User: How does a nanobody grip a surface where greasy leucines and prolines lie among charged arginines and acids? The target is a PAS domain-containing protein from Oceanibaculum, possibly just one domain of it.

Target: MTGLPTDGQVIDPEPSLLAPALQPLLAYWKSRGSDERLPARADIDPLDIPRLLPFLYLVDVERQSGGTAPYRFRYRLVGTGIVERNGGDPTGHYLDDFENRPFHETIVADYTRCAMEKLPVAASRRFMDSSGRHWPYQRLVLPLSENGLDVNMLLGGNAFGDKPEPRGRRGR

Starting nanobody: QVQLQESGGGLVQAGGSLRLSCVASGRTISTDAVVWFRQAPGKERKFVAAILGRSTDYAESVKGRFTISRDNAKNTVHLQMNSLKPEDTAVYYCHSVDAYTAEDYWGKGTQVTVSS

Reply: It has to cover the nonpolar patches without burying charges that lack partners. All structures and binding outcomes here are computed, not measured. Numbering runs sequentially along each chain, without an antibody scheme, and every swap is in the binder.

User: What are phenylalanine in place of Leu52 and glutamine in place of Asp104 likely to do to binding?

Reply: Likely diminish it, so the start remains the running best. Leu52, in CDR2, rests on the target's Leu77 and Gly79, and Asp104, in CDR3, on its Arg51. The variant has no reliable pose, and neither swap can be blamed alone.

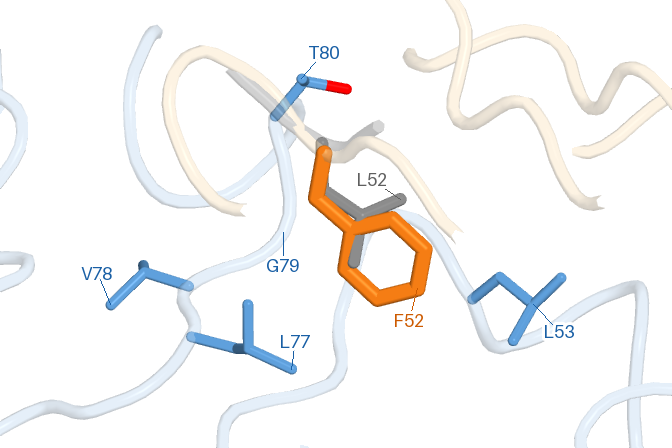
Phenylalanine in place of Leu52 near the target's Leu53, Leu77 and Gly79, with the old side chain gray, the new orange and target residues blue. In every panel, a dashed line is a polar contact in that particular model; the text counts only contacts that most of the models share.

User: Do lysine in place of Ser55 and glutamine in place of Thr56 bring stronger binding than the running best?

Reply: No, predicted binding weakens. In CDR2, Ser55 touches the target's Leu77 and hydrogen-bonds to its Thr91 and Val78 backbone, while Thr56 has no steady partner. A long lysine may not fit there, but the swaps come together and the new pose is uncertain.

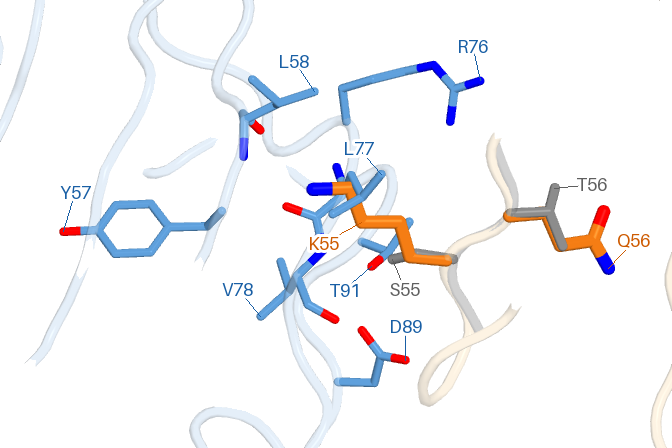
Lysine in place of Ser55 and glutamine in place of Thr56, overlaid on the earlier pose near the target's Leu77, Val78 and Thr91.

User: How would binding shift with serine in place of Asp57?

Reply: It would likely weaken. This CDR2 aspartate forms a salt bridge with the target's Arg41 and lies against its Leu77. No dependable pose emerges, but a neutral serine presumably cannot replace that charge pairing.

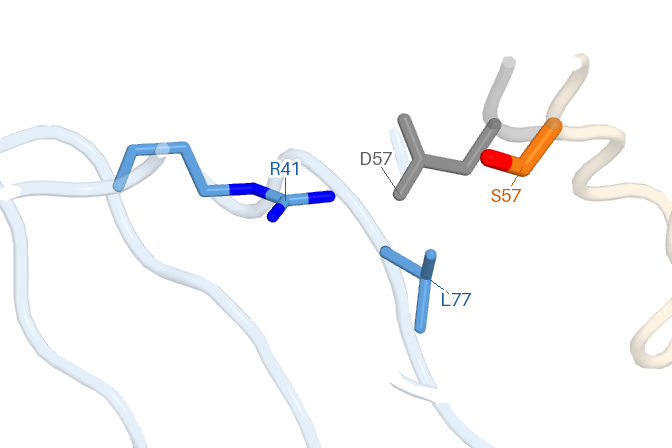
Serine in place of Asp57, with the target's Arg41 and Leu77.

User: What is aspartate in place of Val35 likely to do?

Reply: Likely diminish binding sharply. Val35, in CDR1, only grazes the target's Leu53, and the variant's placement is unclear. Burying a charge near that leucine could be costly, or could disturb the nanobody's own fold.

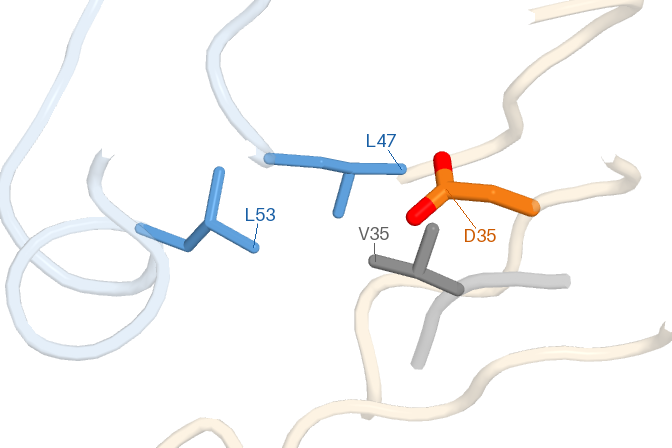
Aspartate in place of Val35, with the target's Leu47 and Leu53.

User: Does tryptophan in place of Asp104 bring stronger binding?

Reply: No, predicted binding falls steeply, with no trustworthy pose. The swap removes a negative charge beside the target's Arg51 and adds a large ring system, and both may hurt.

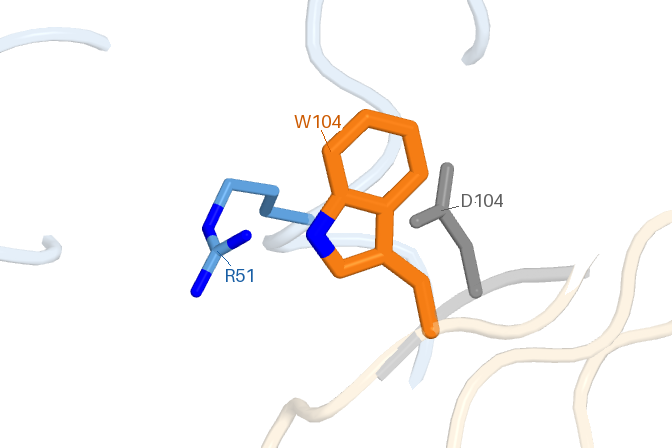
Tryptophan in place of Asp104, with the target's Arg51.

User: How would binding shift with valine in place of Ala99 and lysine in place of Tyr100?

Reply: It would likely weaken greatly. In CDR3, Ala99 sits on the target's Thr80 and hydrogen-bonds through its backbone to Arg85. Tyr100 lies against the target's Glu84 and Arg85, hydrogen-bonding to the glutamate. Crowding or loss of the ring could be responsible, but this step gives no clear pose and cannot separate them.

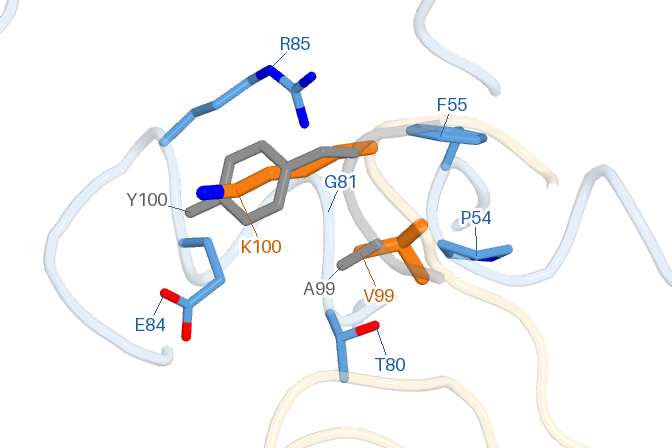
Valine in place of Ala99 and lysine in place of Tyr100, overlaid on the earlier pose near the target's Thr80, Glu84 and Arg85.

User: What is tyrosine in place of Ser55 likely to do?

Reply: Likely diminish binding severely. The model cannot place this variant with confidence. Serine's niche by the target's Leu77, Val78 and Thr91 probably lacks room for a ring, which would also fit the earlier lysine result. The start is still the running best.

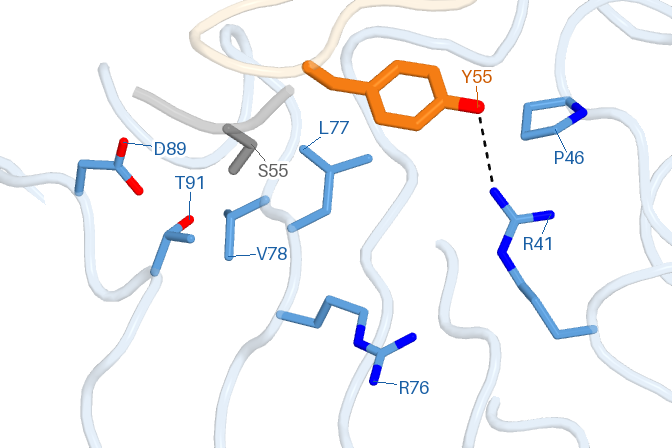
Tyrosine in place of Ser55, with the target's Leu77, Val78 and Thr91.

User: Does alanine in place of Gly53 bring stronger binding?

Reply: Yes, stronger binding is predicted, and this becomes the running best. The CDR2 glycine merely brushes the target's Thr80 and Asp89, whereas alanine nestles against its Val83. The added methyl seems to fill a small nonpolar gap, although the binder's Ala33 loses contact with the target's Leu53.

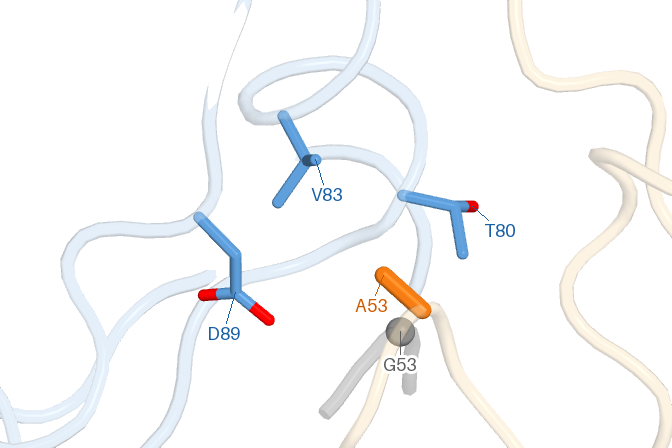
Alanine in place of Gly53, with the target's Thr80, Val83 and Asp89.

User: How would binding shift with serine in place of Asp104?

Reply: It would likely weaken, so aspartate stays. In the running best, Asp104 forms a salt bridge with the target's Arg51. Serine still touches that arginine but loses the bridge, and a new contact between the binder's Leu52 and the target's Leu53 apparently cannot compensate.

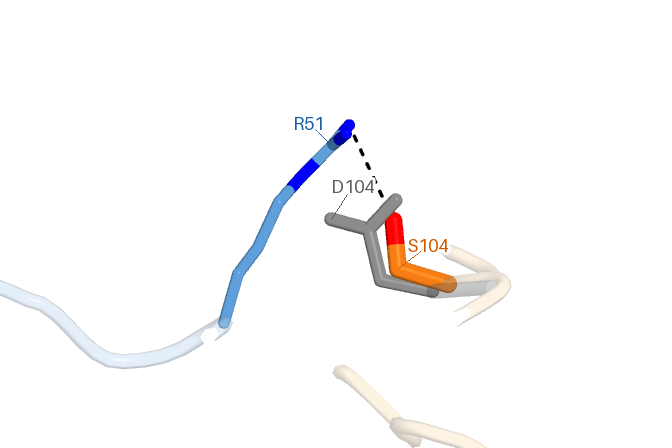
Serine in place of Asp104, with the target's Arg51.

User: What is phenylalanine in place of Tyr100 likely to do?

Reply: Likely diminish binding sharply. The pose becomes uncertain, though only a hydroxyl is removed. That suggests tyrosine's hydrogen bond to the target's Glu84 matters, and a ring alone is not enough.

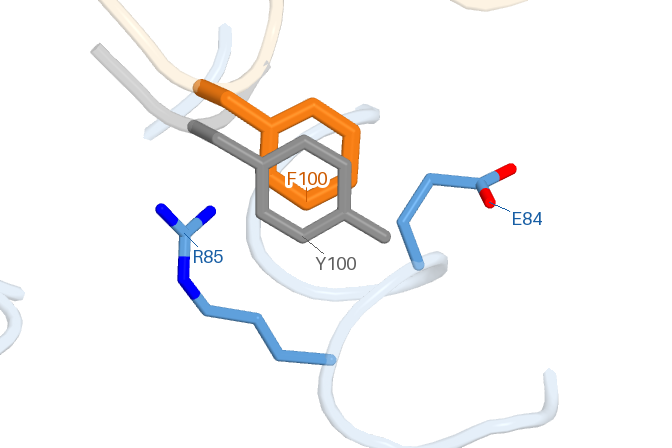
Phenylalanine in place of Tyr100, with the target's Glu84 and Arg85.

User: Does tyrosine in place of Asp104 bring stronger binding?

Reply: No, predicted binding drops heavily, without a reliable pose. Every replacement tried here gives up the charge facing the target's Arg51. Both aromatics cost more than serine, suggesting that bulk adds a further penalty.

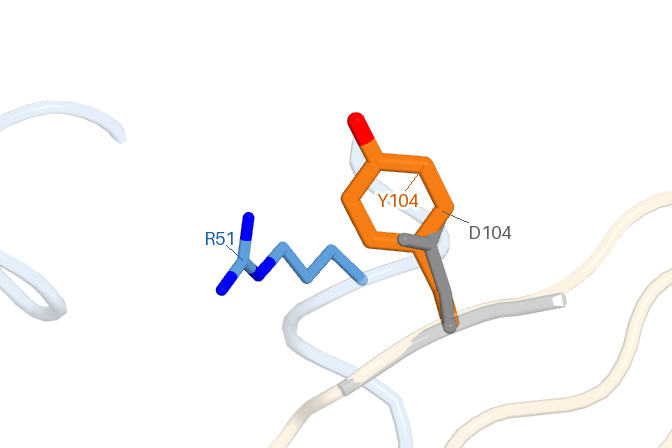
Tyrosine in place of Asp104, with the target's Arg51.

User: How would binding shift with histidine in place of Ala99?

Reply: It would likely weaken greatly, and the pose is unresolved. Alanine sits close against the target's Thr80, so a ring may push the loop away and strain its backbone bond to the target's Arg85.

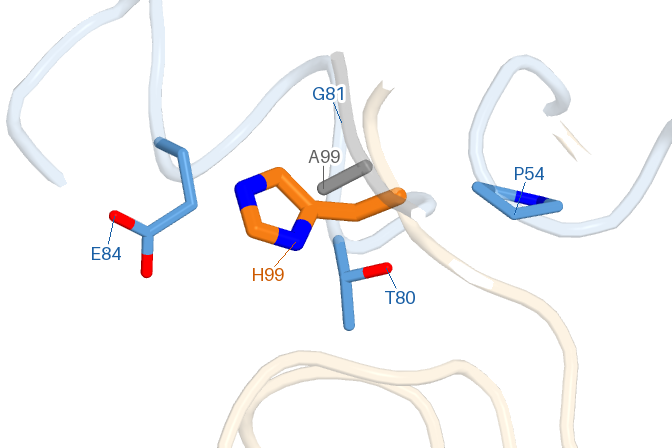
Histidine in place of Ala99, with the target's Pro54, Thr80, Gly81 and Glu84.

User: What is asparagine in place of Asp98 likely to do?

Reply: Likely diminish binding. At this CDR3 position, both residues only skim the target's Pro54 and Phe55, so the contacts do not explain the loss.

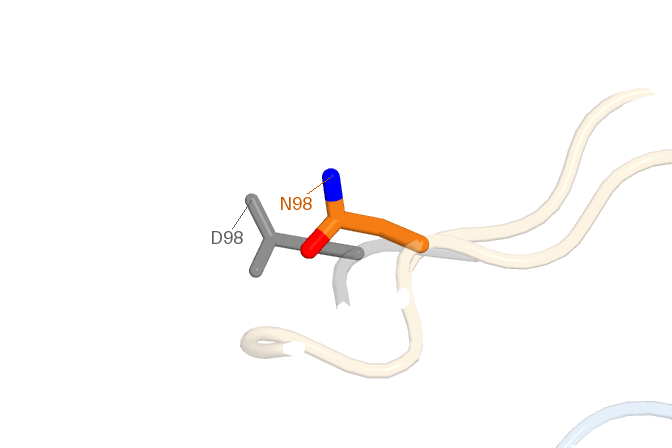
Asparagine in place of Asp98, with no target residue near enough to draw.

User: Does leucine in place of Val97 bring stronger binding?

Reply: No, much weaker binding is predicted, with no convincing pose. Val97, in CDR3, fits against the target's Arg51 and Pro54. Leucine is also nonpolar but longer and differently branched, so shape is the probable problem.

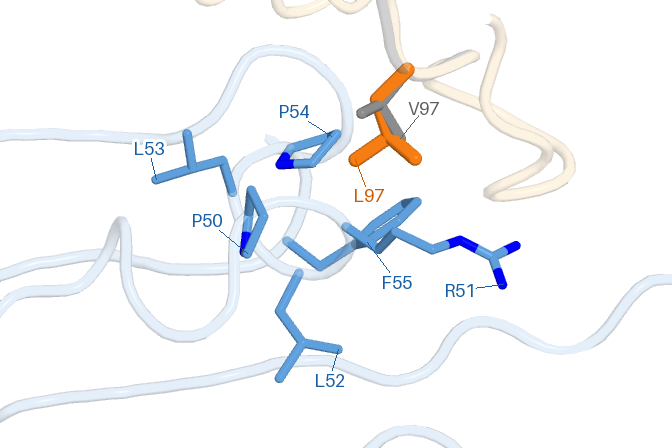
Leucine in place of Val97, overlaid on the earlier pose near the target's Pro50, Arg51 and Pro54.

User: How would binding shift with valine in place of Ala33?

Reply: It would probably strengthen, and valine joins Ala53 in the running best. This CDR1 alanine leans only on the target's Pro54, while valine also reaches its Leu53 and Thr80. The fuller packing seems to outweigh the binder's Leu52 easing off the target's Leu77.

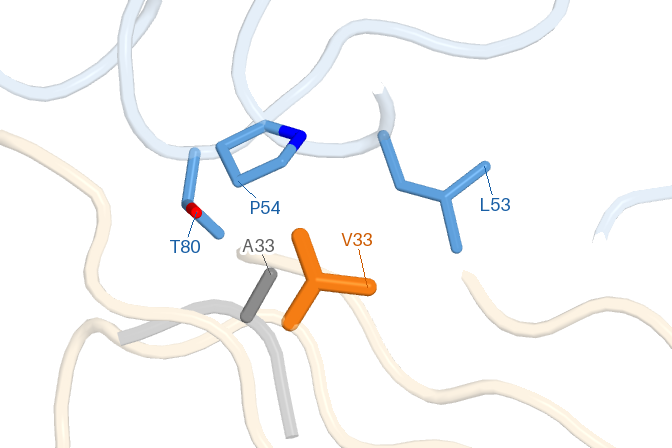
Valine in place of Ala33, with the target's Leu53, Pro54 and Thr80.

User: What is glutamate in place of Asp32 likely to do?

Reply: Likely diminish binding severely. Asp32, in CDR1, has only a glancing contact with the target's Thr80, and the variant has no settled pose. The charge is unchanged, and the contacts leave so large a loss unexplained.

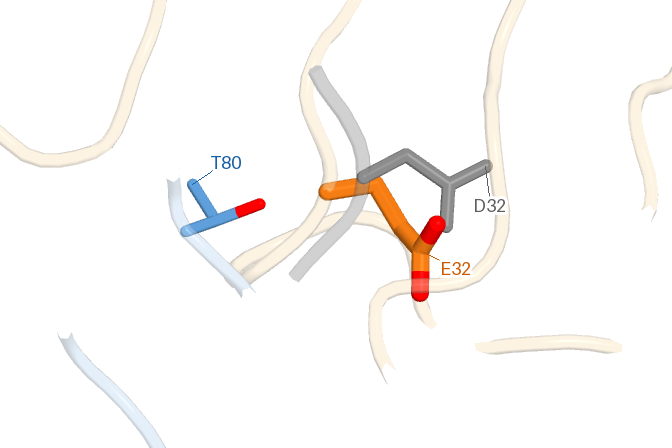
Glutamate in place of Asp32, with the target's Thr80.

User: Does serine in place of Arg54 bring stronger binding?

Reply: Yes, stronger binding is predicted, and the swap is carried forward. In the running best, this CDR2 arginine has a salt bridge and hydrogen bonds with the target's Asp89. Serine gives up the bridge but bonds to Asp89 through both backbone and side chain. A short hydroxyl may cost less to hold still than a long, flexible arginine.

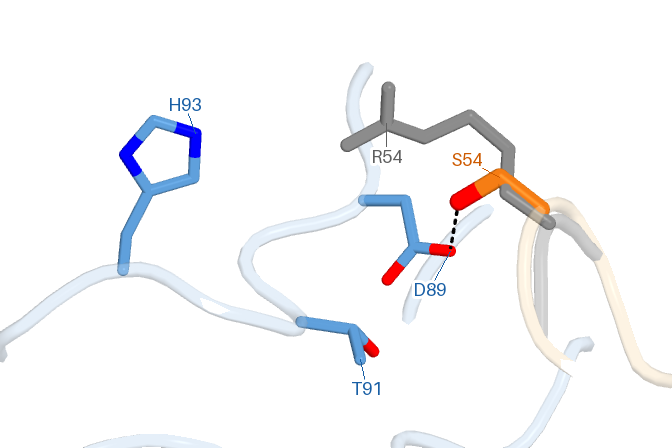
Serine in place of Arg54, with the target's Asp89, Thr91 and His93.

User: How would binding shift with tyrosine in place of Leu52 and isoleucine in place of His95?

Reply: It would probably strengthen, so both enter the running best. Leu52 by now only grazes the target's stretch from Leu77 to Thr80, whereas tyrosine settles on its Leu53 and Leu77. In CDR3, His95 rests on the target's Pro50, while isoleucine just brushes its Leu47. The binder's Val97 also trades the target's Arg51 for Pro50. The ring's packing may help, but neither swap is isolated, and phenylalanine at 52 belongs to a losing pair.

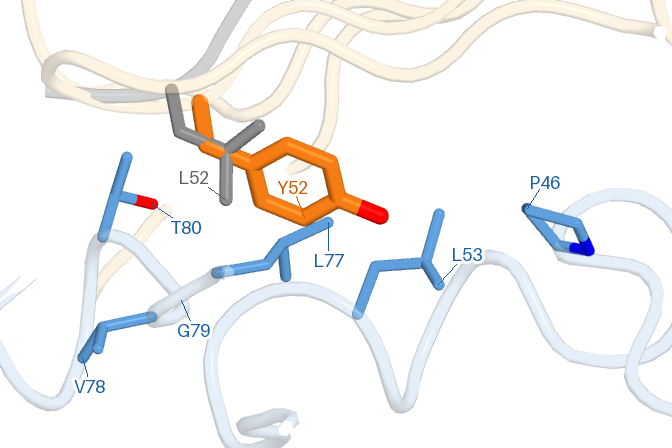
Tyrosine in place of Leu52, with the target's Leu53, Leu77, Gly79 and Thr80.

User: Which design is best overall?

Reply: The one carrying Val33, Tyr52, Ala53, Ser54 and Ile95. It is predicted to bind far better than the start, with a confidently modelled interface.

Final nanobody: QVQLQESGGGLVQAGGSLRLSCVASGRTISTDVVVWFRQAPGKERKFVAAIYASSTDYAESVKGRFTISRDNAKNTVHLQMNSLKPEDTAVYYCISVDAYTAEDYWGKGTQVTVSS

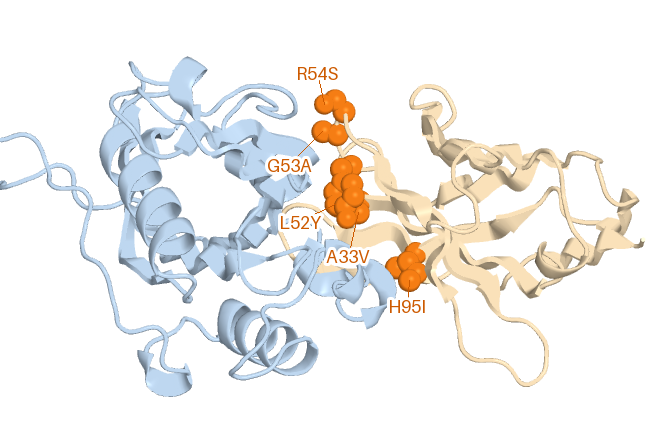
The whole final complex, with the target pale blue, the binder pale orange and side chains that differ from the start as orange spheres.

User: What does this target want from a binder?

Reply: The predictions favor closely fitted nonpolar groups: the binder's Val33 on the target's Leu53, Pro54 and Thr80, Ala53 on its Val83, and Val97 on its Pro50 and Pro54. Tyr52 covers the target's Leu53 and Leu77, though it is supported only together with Ile95. The binder's framework Phe37 and Phe47 meet the target's Leu47 and Pro46, and its Thr31 meets Thr80 and Glu84, but these three go untested.

Around that packing, the predictions favor aspartates at binder positions 57 and 104 for the target's Arg41 and Arg51, Tyr100's hydroxyl for its Glu84, and Ser54 for its Asp89. Positions 55 and 99 seem to need small residues, even though Ser55 no longer shows its hydrogen bonds in the final model.

They disfavor bulk at binder positions 55, 97, 99 and 104, an acid at 35, and even the conservative swaps at Asp32 and Asp98, whose roles the contacts do not reveal.